The target is 8-oxo-dGTP diphosphatase from Bacillota.

Target sequence: MKTMEIVCGILHDEDGYLIARRGKGIHENIWEFPGGKVENGETKEEAILRELKEELNLTCQVEGYLTSIDDVREDVVLHVHAYRCKVICGEMKLRVHHEVCKVRLDEIYAYPFEKADAPILEALRVYEGKSKEN

Starting minibinder: GLAEGYTQEDANRMLMELIRLYDRGEYERAREAALRLLEVVRDVPPFYEAVRSSLAAIEEAMQ

The predicted pose of the binder on its target:
Amino acid sequence: MKTMEIVCGILHDEDGYLIARRGKGIHENIWEFPGGKVENGETKEEAILRELKEELNLTCQVEGYLTSIDDVREDVVLHVHAYRCKVICGEMKLRVHHEVCKVRLDEIYAYPFEKADAPILEALRVYEGKSKEN
Amino acid sequence: GLAEGYTQEDANRMLMELIRLYDRGEYERAREAALRLLEVVRDVPPFYEAVRSSLAAIEEAMQ
């Protein structure tokens, strides 16, 4: 079984978490955090910053690692690594996504998400709980 | 909210199943699965609209 290293970026500001869908096709009409494959010669942090620039035209900074999860498919295992990111500059342009929304965490559960992203949402819930207490 | 007796996990599983049926070319079964899921998510607009879109794609494939 082949493996693939994937990164995704958790962009959060006062308006909420940025989520996106790639299109209206049956496989594209599910919401996700932006991201993509780690390429040869990149670190995971380099990959997510490149992906956010390429996909959204945003220059970002990694704030920290959130979690990793495995998405087991028929012929491949996707190792997905989620990083919290902050926008430094740039005017957002949707180069691969059909639509984005910014939503609070409690609103995000009303959106259909990829199976792999559900554990990421749980990790965010835990992260927010710790941040509010401290 | 979701229809009585259904969780978010249930709705997501139903969505994955209709997509799997569609991928296998079982379009009538996929359509029936989509119609059932629409009733589950009727009061959850983002999910409802996503399932409506899937249903349209399934029906187009059946033509």

Every structure and every effect on binding described here is a computed prediction, not a measurement.

## Position 39

Problem: Would a variant with aspartate in place of Glu39 be preferred over the starting binder?

Solution: No, neither is predicted to bind better. Neither acid makes lasting contact with the target from helix 2, and the starting design remains the current lead.

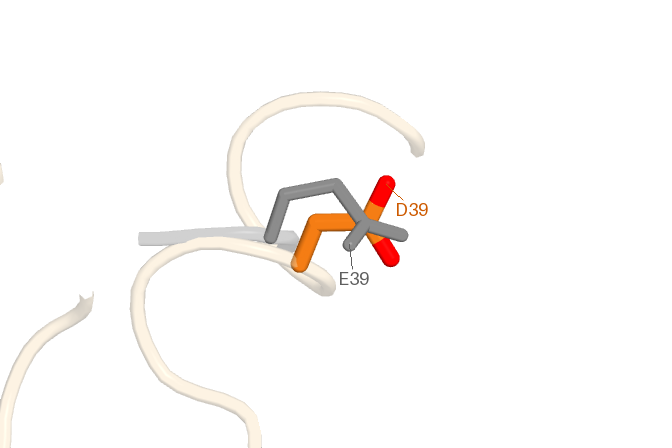
Aspartate (orange) in place of Glu39 (gray), with no target residue (blue in close-ups) near enough to draw. The close-ups each come from a single predicted structure, whose polar contacts are dashed; some don't hold up in repeat predictions, and the text doesn't count them.

## Position 16

Problem: What does tyrosine in place of Met16 do to binding?

Solution: Predicted binding becomes stronger. Methionine, on helix 1, has no steady partner. Tyrosine lies against the target's Lys115 and hydrogen-bonds to the backbone of Phe113 and Lys115, so a ring tipped with a hydroxyl seems to suit this spot. This variant becomes the current lead.

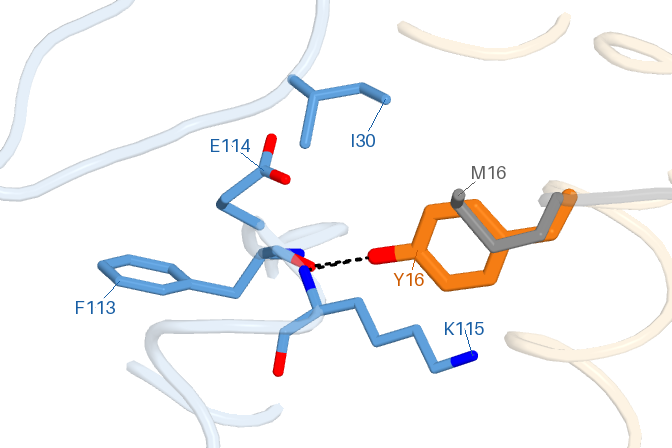
Tyrosine in place of Met16, with target Ile30, Phe113, Glu114 and Lys115.

## Position 22

Problem: How does valine in place of Tyr22 compare with the current lead?

Solution: It falls short in predicted affinity and is dropped. Both side chains touch the target's Ile26 from helix 1, but valine probably covers it less well. The binder's Tyr16 also loses its hydrogen bond to target Lys115.

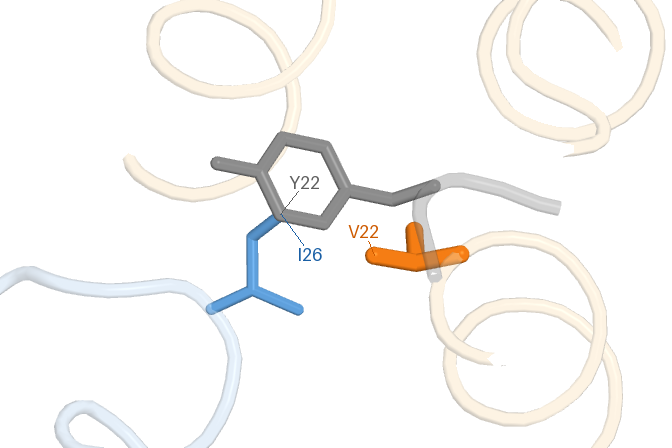
Valine in place of Tyr22, beside target Ile26.

## Positions 16, 46 and 50

Problem: Does binding survive alanine in place of Tyr16, aspartate in place of Pro46 and leucine in place of Ala50?

Solution: No, it is predicted to weaken sharply, with no reliable bound arrangement. Tyr16's hydrogen-bonding hydroxyl is gone, and helix 3 changes where Pro46 meets target Ala110 and Tyr111 and where Ala50 meets target Pro112. Added charge or bulk may fit poorly there, but no single mutation can be blamed.

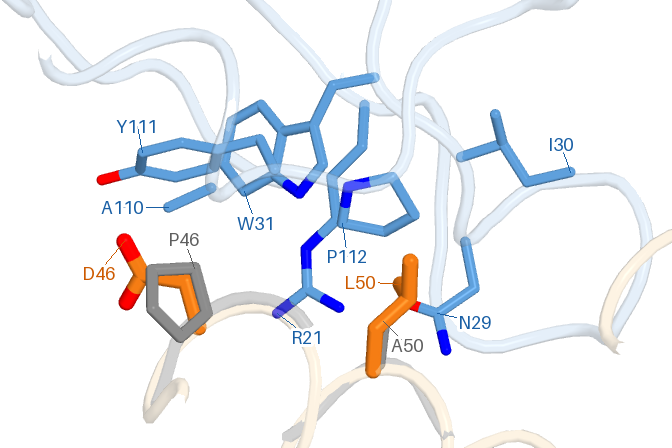
Leucine in place of Ala50 and aspartate in place of Pro46, overlaid on the earlier design's pose, near target Asn29, Ala110, Tyr111 and Pro112.

## Positions 16, 19 and 23

Problem: Would histidine in place of Tyr16, phenylalanine in place of Ile19 and isoleucine in place of Asp23 improve on the current lead?

Solution: No, the current lead is predicted to bind far better. The variant cannot be placed with confidence. It alters three helix 1 contacts at once: Tyr16's bonds to the target backbone, Ile19's packing against target Ile26, and Asp23's hydrogen bond to target His27, which an isoleucine side chain cannot make.

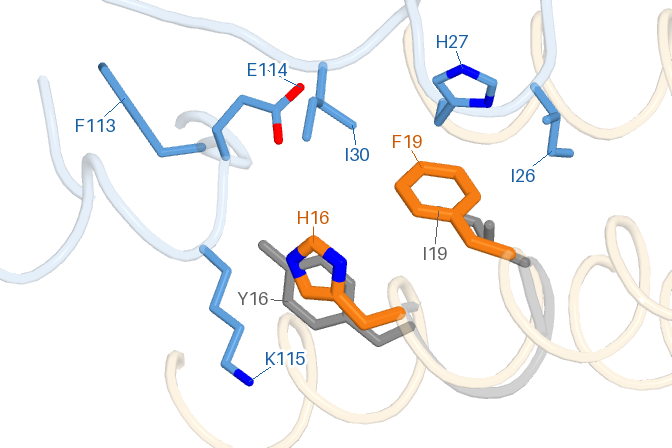
Histidine in place of Tyr16 and phenylalanine in place of Ile19, near target Ile26, His27, Phe113 and Lys115.

## Position 56

Problem: What consequence does arginine in place of Ala56 have for binding?

Solution: Essentially none is predicted. Even the long arginine finds no steady target partner from this helix 3 site, so alanine stays.

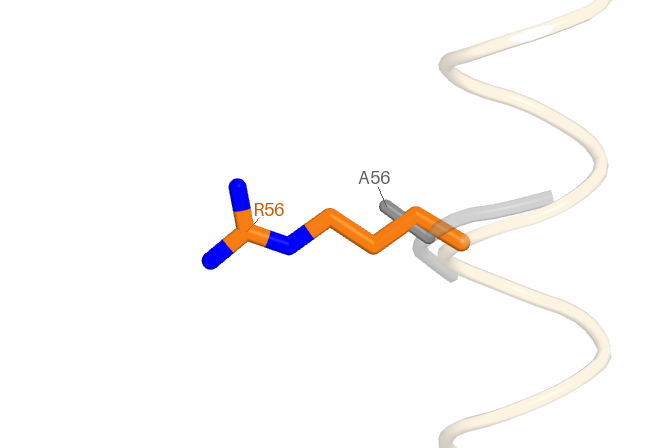
Arginine in place of Ala56, with no target residue close enough to show.

## Position 23

Problem: How does serine in place of Asp23 measure up to the current lead?

Solution: Its modelled affinity is lower, so it is set aside. Both residues hydrogen-bond to the target's His27, so the contacts alone do not explain the drop. Serine's shorter reach or lack of charge may matter.

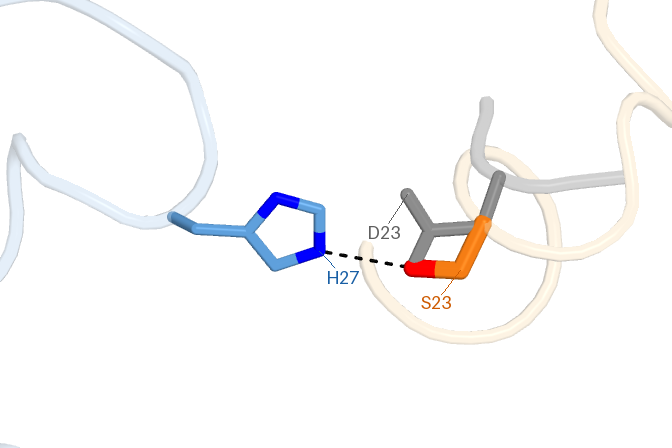
Serine in place of Asp23, beside target His27.

## Position 46

Problem: Does binding come through intact with asparagine in place of Pro46?

Solution: No, predicted binding weakens, and proline stays. Asparagine still touches the target's Tyr111 and adds a hydrogen bond to it, but gives up proline's contact with target Ala110. The polar bond apparently cannot make up for the rigid, nonpolar ring.

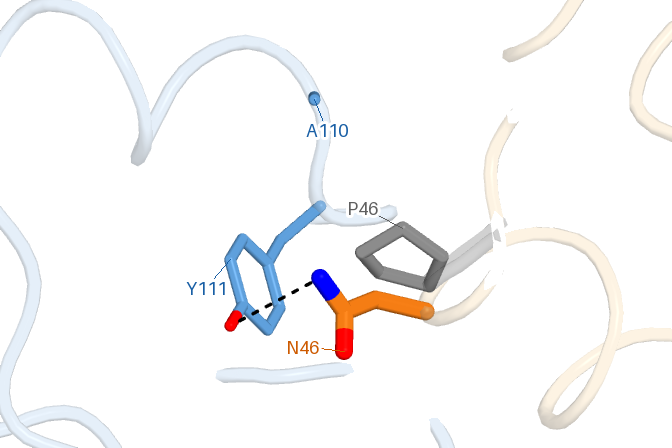
Asparagine in place of Pro46, with target Ala110 and Tyr111.

## Position 3

Problem: Would leucine in place of Ala3 be preferred for engaging the target?

Solution: No, the two are predicted to bind about equally. Neither residue engages the target consistently from this loop, and the mutation is not kept.

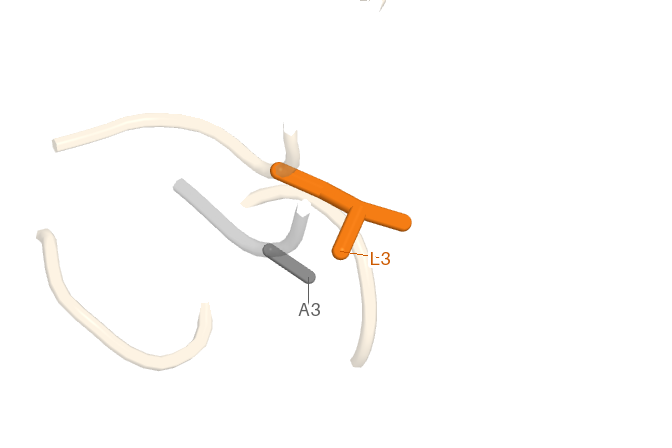
Leucine in place of Ala3, with no target residue in range.

## Position 19

Problem: What happens to binding with serine in place of Ile19?

Solution: It becomes far weaker in the prediction, and no trustworthy complex emerges. Isoleucine rests against the target's Ile26, and a small polar side chain probably leaves a gap in that hydrophobic contact. Ile19 stays.

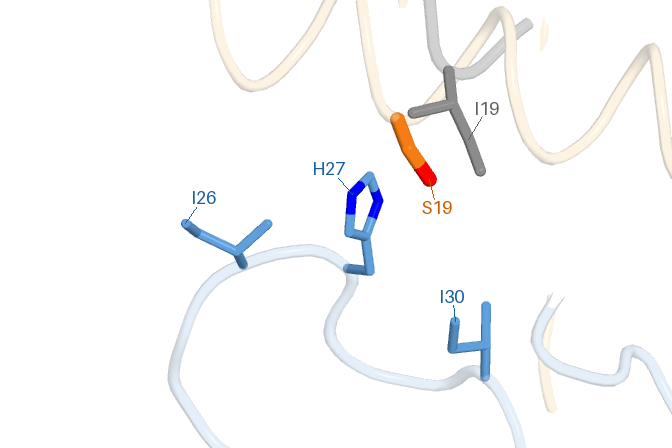
Serine in place of Ile19, with target Ile26, His27 and Ile30.

## Positions 44, 46 and 58

Problem: How does a variant with leucine in place of both Val44 and Pro46, and methionine in place of Ile58, compare with the current lead?

Solution: It falls far short in predicted affinity, and its placement is uncertain. In the current lead, the loop residue Val44 joins Pro46 against target Ala110, while Ile58 on helix 3 meets target Ile26. All the replacements are nonpolar, which suggests that shape matters too.

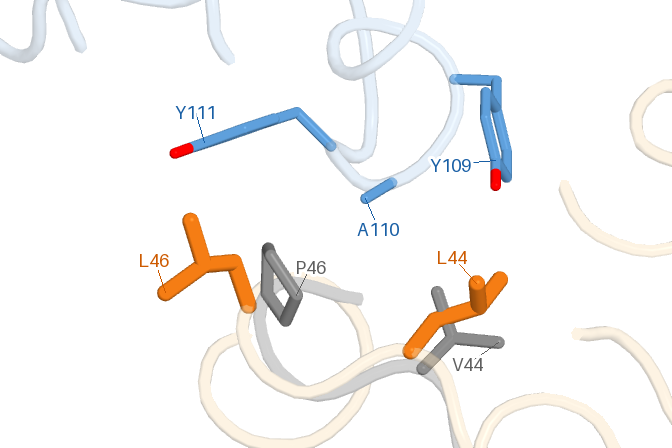
Leucine in place of both Pro46 and Val44, with target Tyr109, Ala110 and Tyr111.

## Position 49

Problem: Does binding survive aspartate in place of Glu49?

Solution: Yes, it is predicted to stay about the same. Neither acid holds a contact with the target from this part of helix 3, and glutamate is retained.

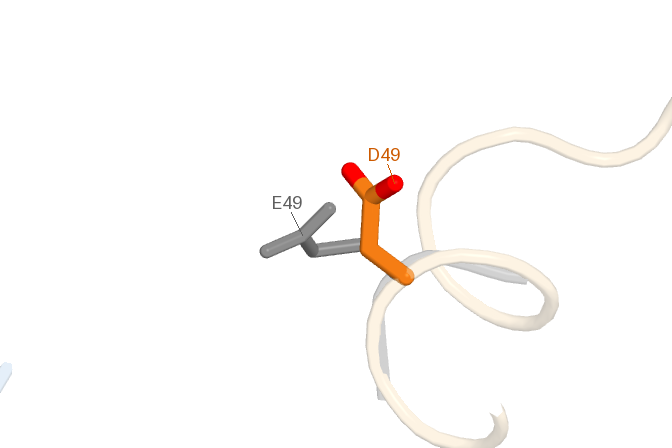
Aspartate in place of Glu49, with no target residue near enough to appear.

## Positions 44, 46 and 58 revisited

Problem: Would leucine in place of both Val44 and Pro46, now with phenylalanine in place of Ile58, beat the current lead?

Solution: No, the current lead is expected to bind far better. Again no dependable complex forms. The shared leucines may disturb the fit around target Ala110, consistent with the cost of replacing Pro46 alone, but position 58 could also contribute.

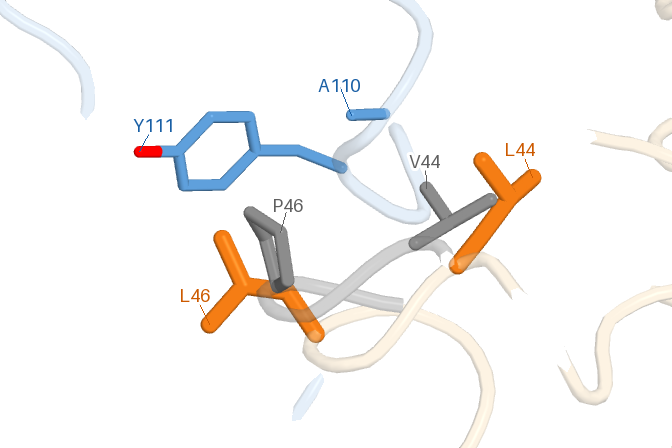
Leucine in place of both Pro46 and Val44, with target Ala110 and Tyr111.

## Position 18

Problem: What effect does tryptophan in place of Leu18 have?

Solution: Predicted binding is about unchanged, so leucine stays. From helix 1, leucine only grazes the target's Ile26, whereas tryptophan settles against it. Binder Ile19 and Phe47 gain packing with target Ile30 and Ala110 respectively, while binder Ser54 loses touch with Ile26. Extra contact need not mean a better design.

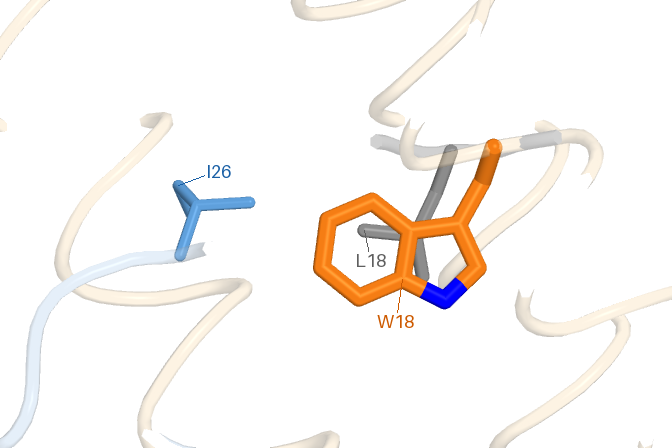
Tryptophan in place of Leu18, beside target Ile26.

## Position 8

Problem: How does tyrosine in place of Gln8 fare against the current lead?

Solution: It comes out ahead in predicted affinity and becomes the current lead. Both residues lean on target Tyr109 from helix 1, but tyrosine trades glutamine's bond to that residue's backbone for bonds to the backbone of Tyr111 and Phe113. Its longer reach plausibly helps. Binder Asn12 now bonds to Phe113 instead of Tyr16 doing so, and binder Tyr16 and Phe47 gain packing with target Ile30 and Ala110 respectively.

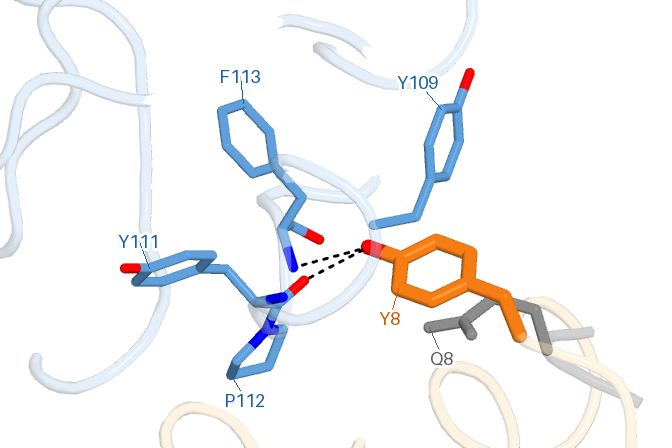
Tyrosine in place of Gln8, with target Tyr109, Tyr111, Pro112 and Phe113.

## Positions 12, 23 and 57

Problem: Does binding survive glutamine in place of Asn12, glutamate in place of Asp23 and lysine in place of Ala57?

Solution: Yes, and it is predicted to improve greatly, making this the current lead. The longer Gln12 and Glu23 keep the hydrogen bonds to target Phe113 and His27. On helix 3, where alanine had no steady contact, Lys57 lies along target Gly25 and Ile26 and forms a salt bridge with Glu28. That is a tempting explanation, but the lysine is never tested alone.

Elsewhere in the binder, Ser53 gains a bond to target Asn29, Tyr16 regains its bond to target Phe113 as Tyr8 loses its own, and Leu15 and Ser54 shed some packing.

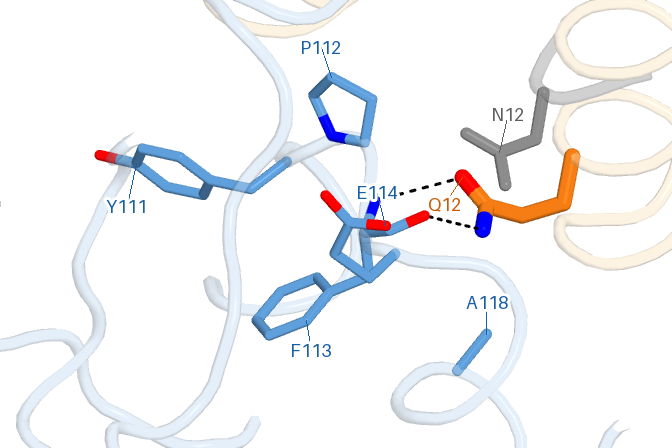
Glutamine in place of Asn12, near target Pro112, Phe113 and Glu114.

## Positions 12, 16 and 23

Problem: Would asparagine in place of Gln12, methionine in place of Tyr16 and aspartate in place of Glu23 be preferred?

Solution: No, the current lead is predicted to bind far better. Asn12 and Asp23 keep their partners, but Met16 touches only target Ile30, giving up tyrosine's backbone bonds and its packing with target Glu114 and Lys115. New contacts from binder Tyr8, Leu15 and Ile19 do not compensate. The earlier single mutation at 16 suggests that losing tyrosine matters, though the shorter side chains at 12 and 23 may too.

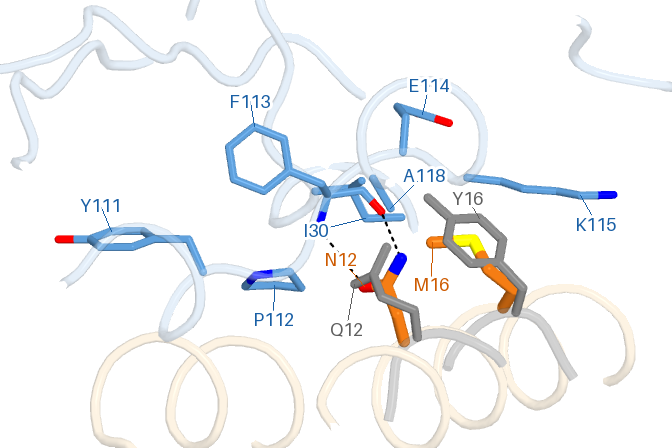
Methionine in place of Tyr16 and asparagine in place of Gln12, near target Ile30, Phe113, Glu114 and Lys115.

## What this target wants

The best design carries Tyr8, Gln12, Tyr16, Glu23 and Lys57. Its interface is modelled confidently, and it is predicted to bind far better than the starting binder.

Final sequence: GLAEGYTYEDAQRMLYELIRLYERGEYERAREAALRLLEVVRDVPPFYEAVRSSLAKIEEAMQ

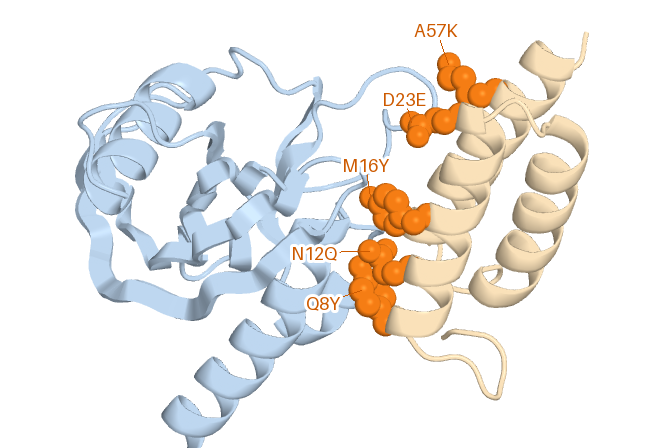
The final complex, with the target pale blue, the binder pale orange and side chains that differ from the start as orange spheres.

The predictions favor a binder that grips two stretches of the target. Along target Tyr109 to Lys115, they favor side chains that hydrogen-bond to the backbone: tyrosines at binder positions 8 and 16, with an amide at 12. Binder Val44, Pro46, Phe47 and Ala50 supply nonpolar packing, and Phe47 adds a backbone-to-backbone bond with target Ala110.

Along target Gly25 to Ile30, they favor hydrophobic cover from binder Leu15, Ile19 and Tyr22, edged with polar partners. In the best design these are an acid at 23 for target His27, serine at 53 for target Glu28 and Asn29, and lysine at 57 for Glu28.

They disfavor shrinking binder Ile19 or Tyr22, putting serine at 23, giving up Tyr16 or replacing Pro46. The mutations tried away from the interface, at 3, 39, 49 and 56, make little predicted difference.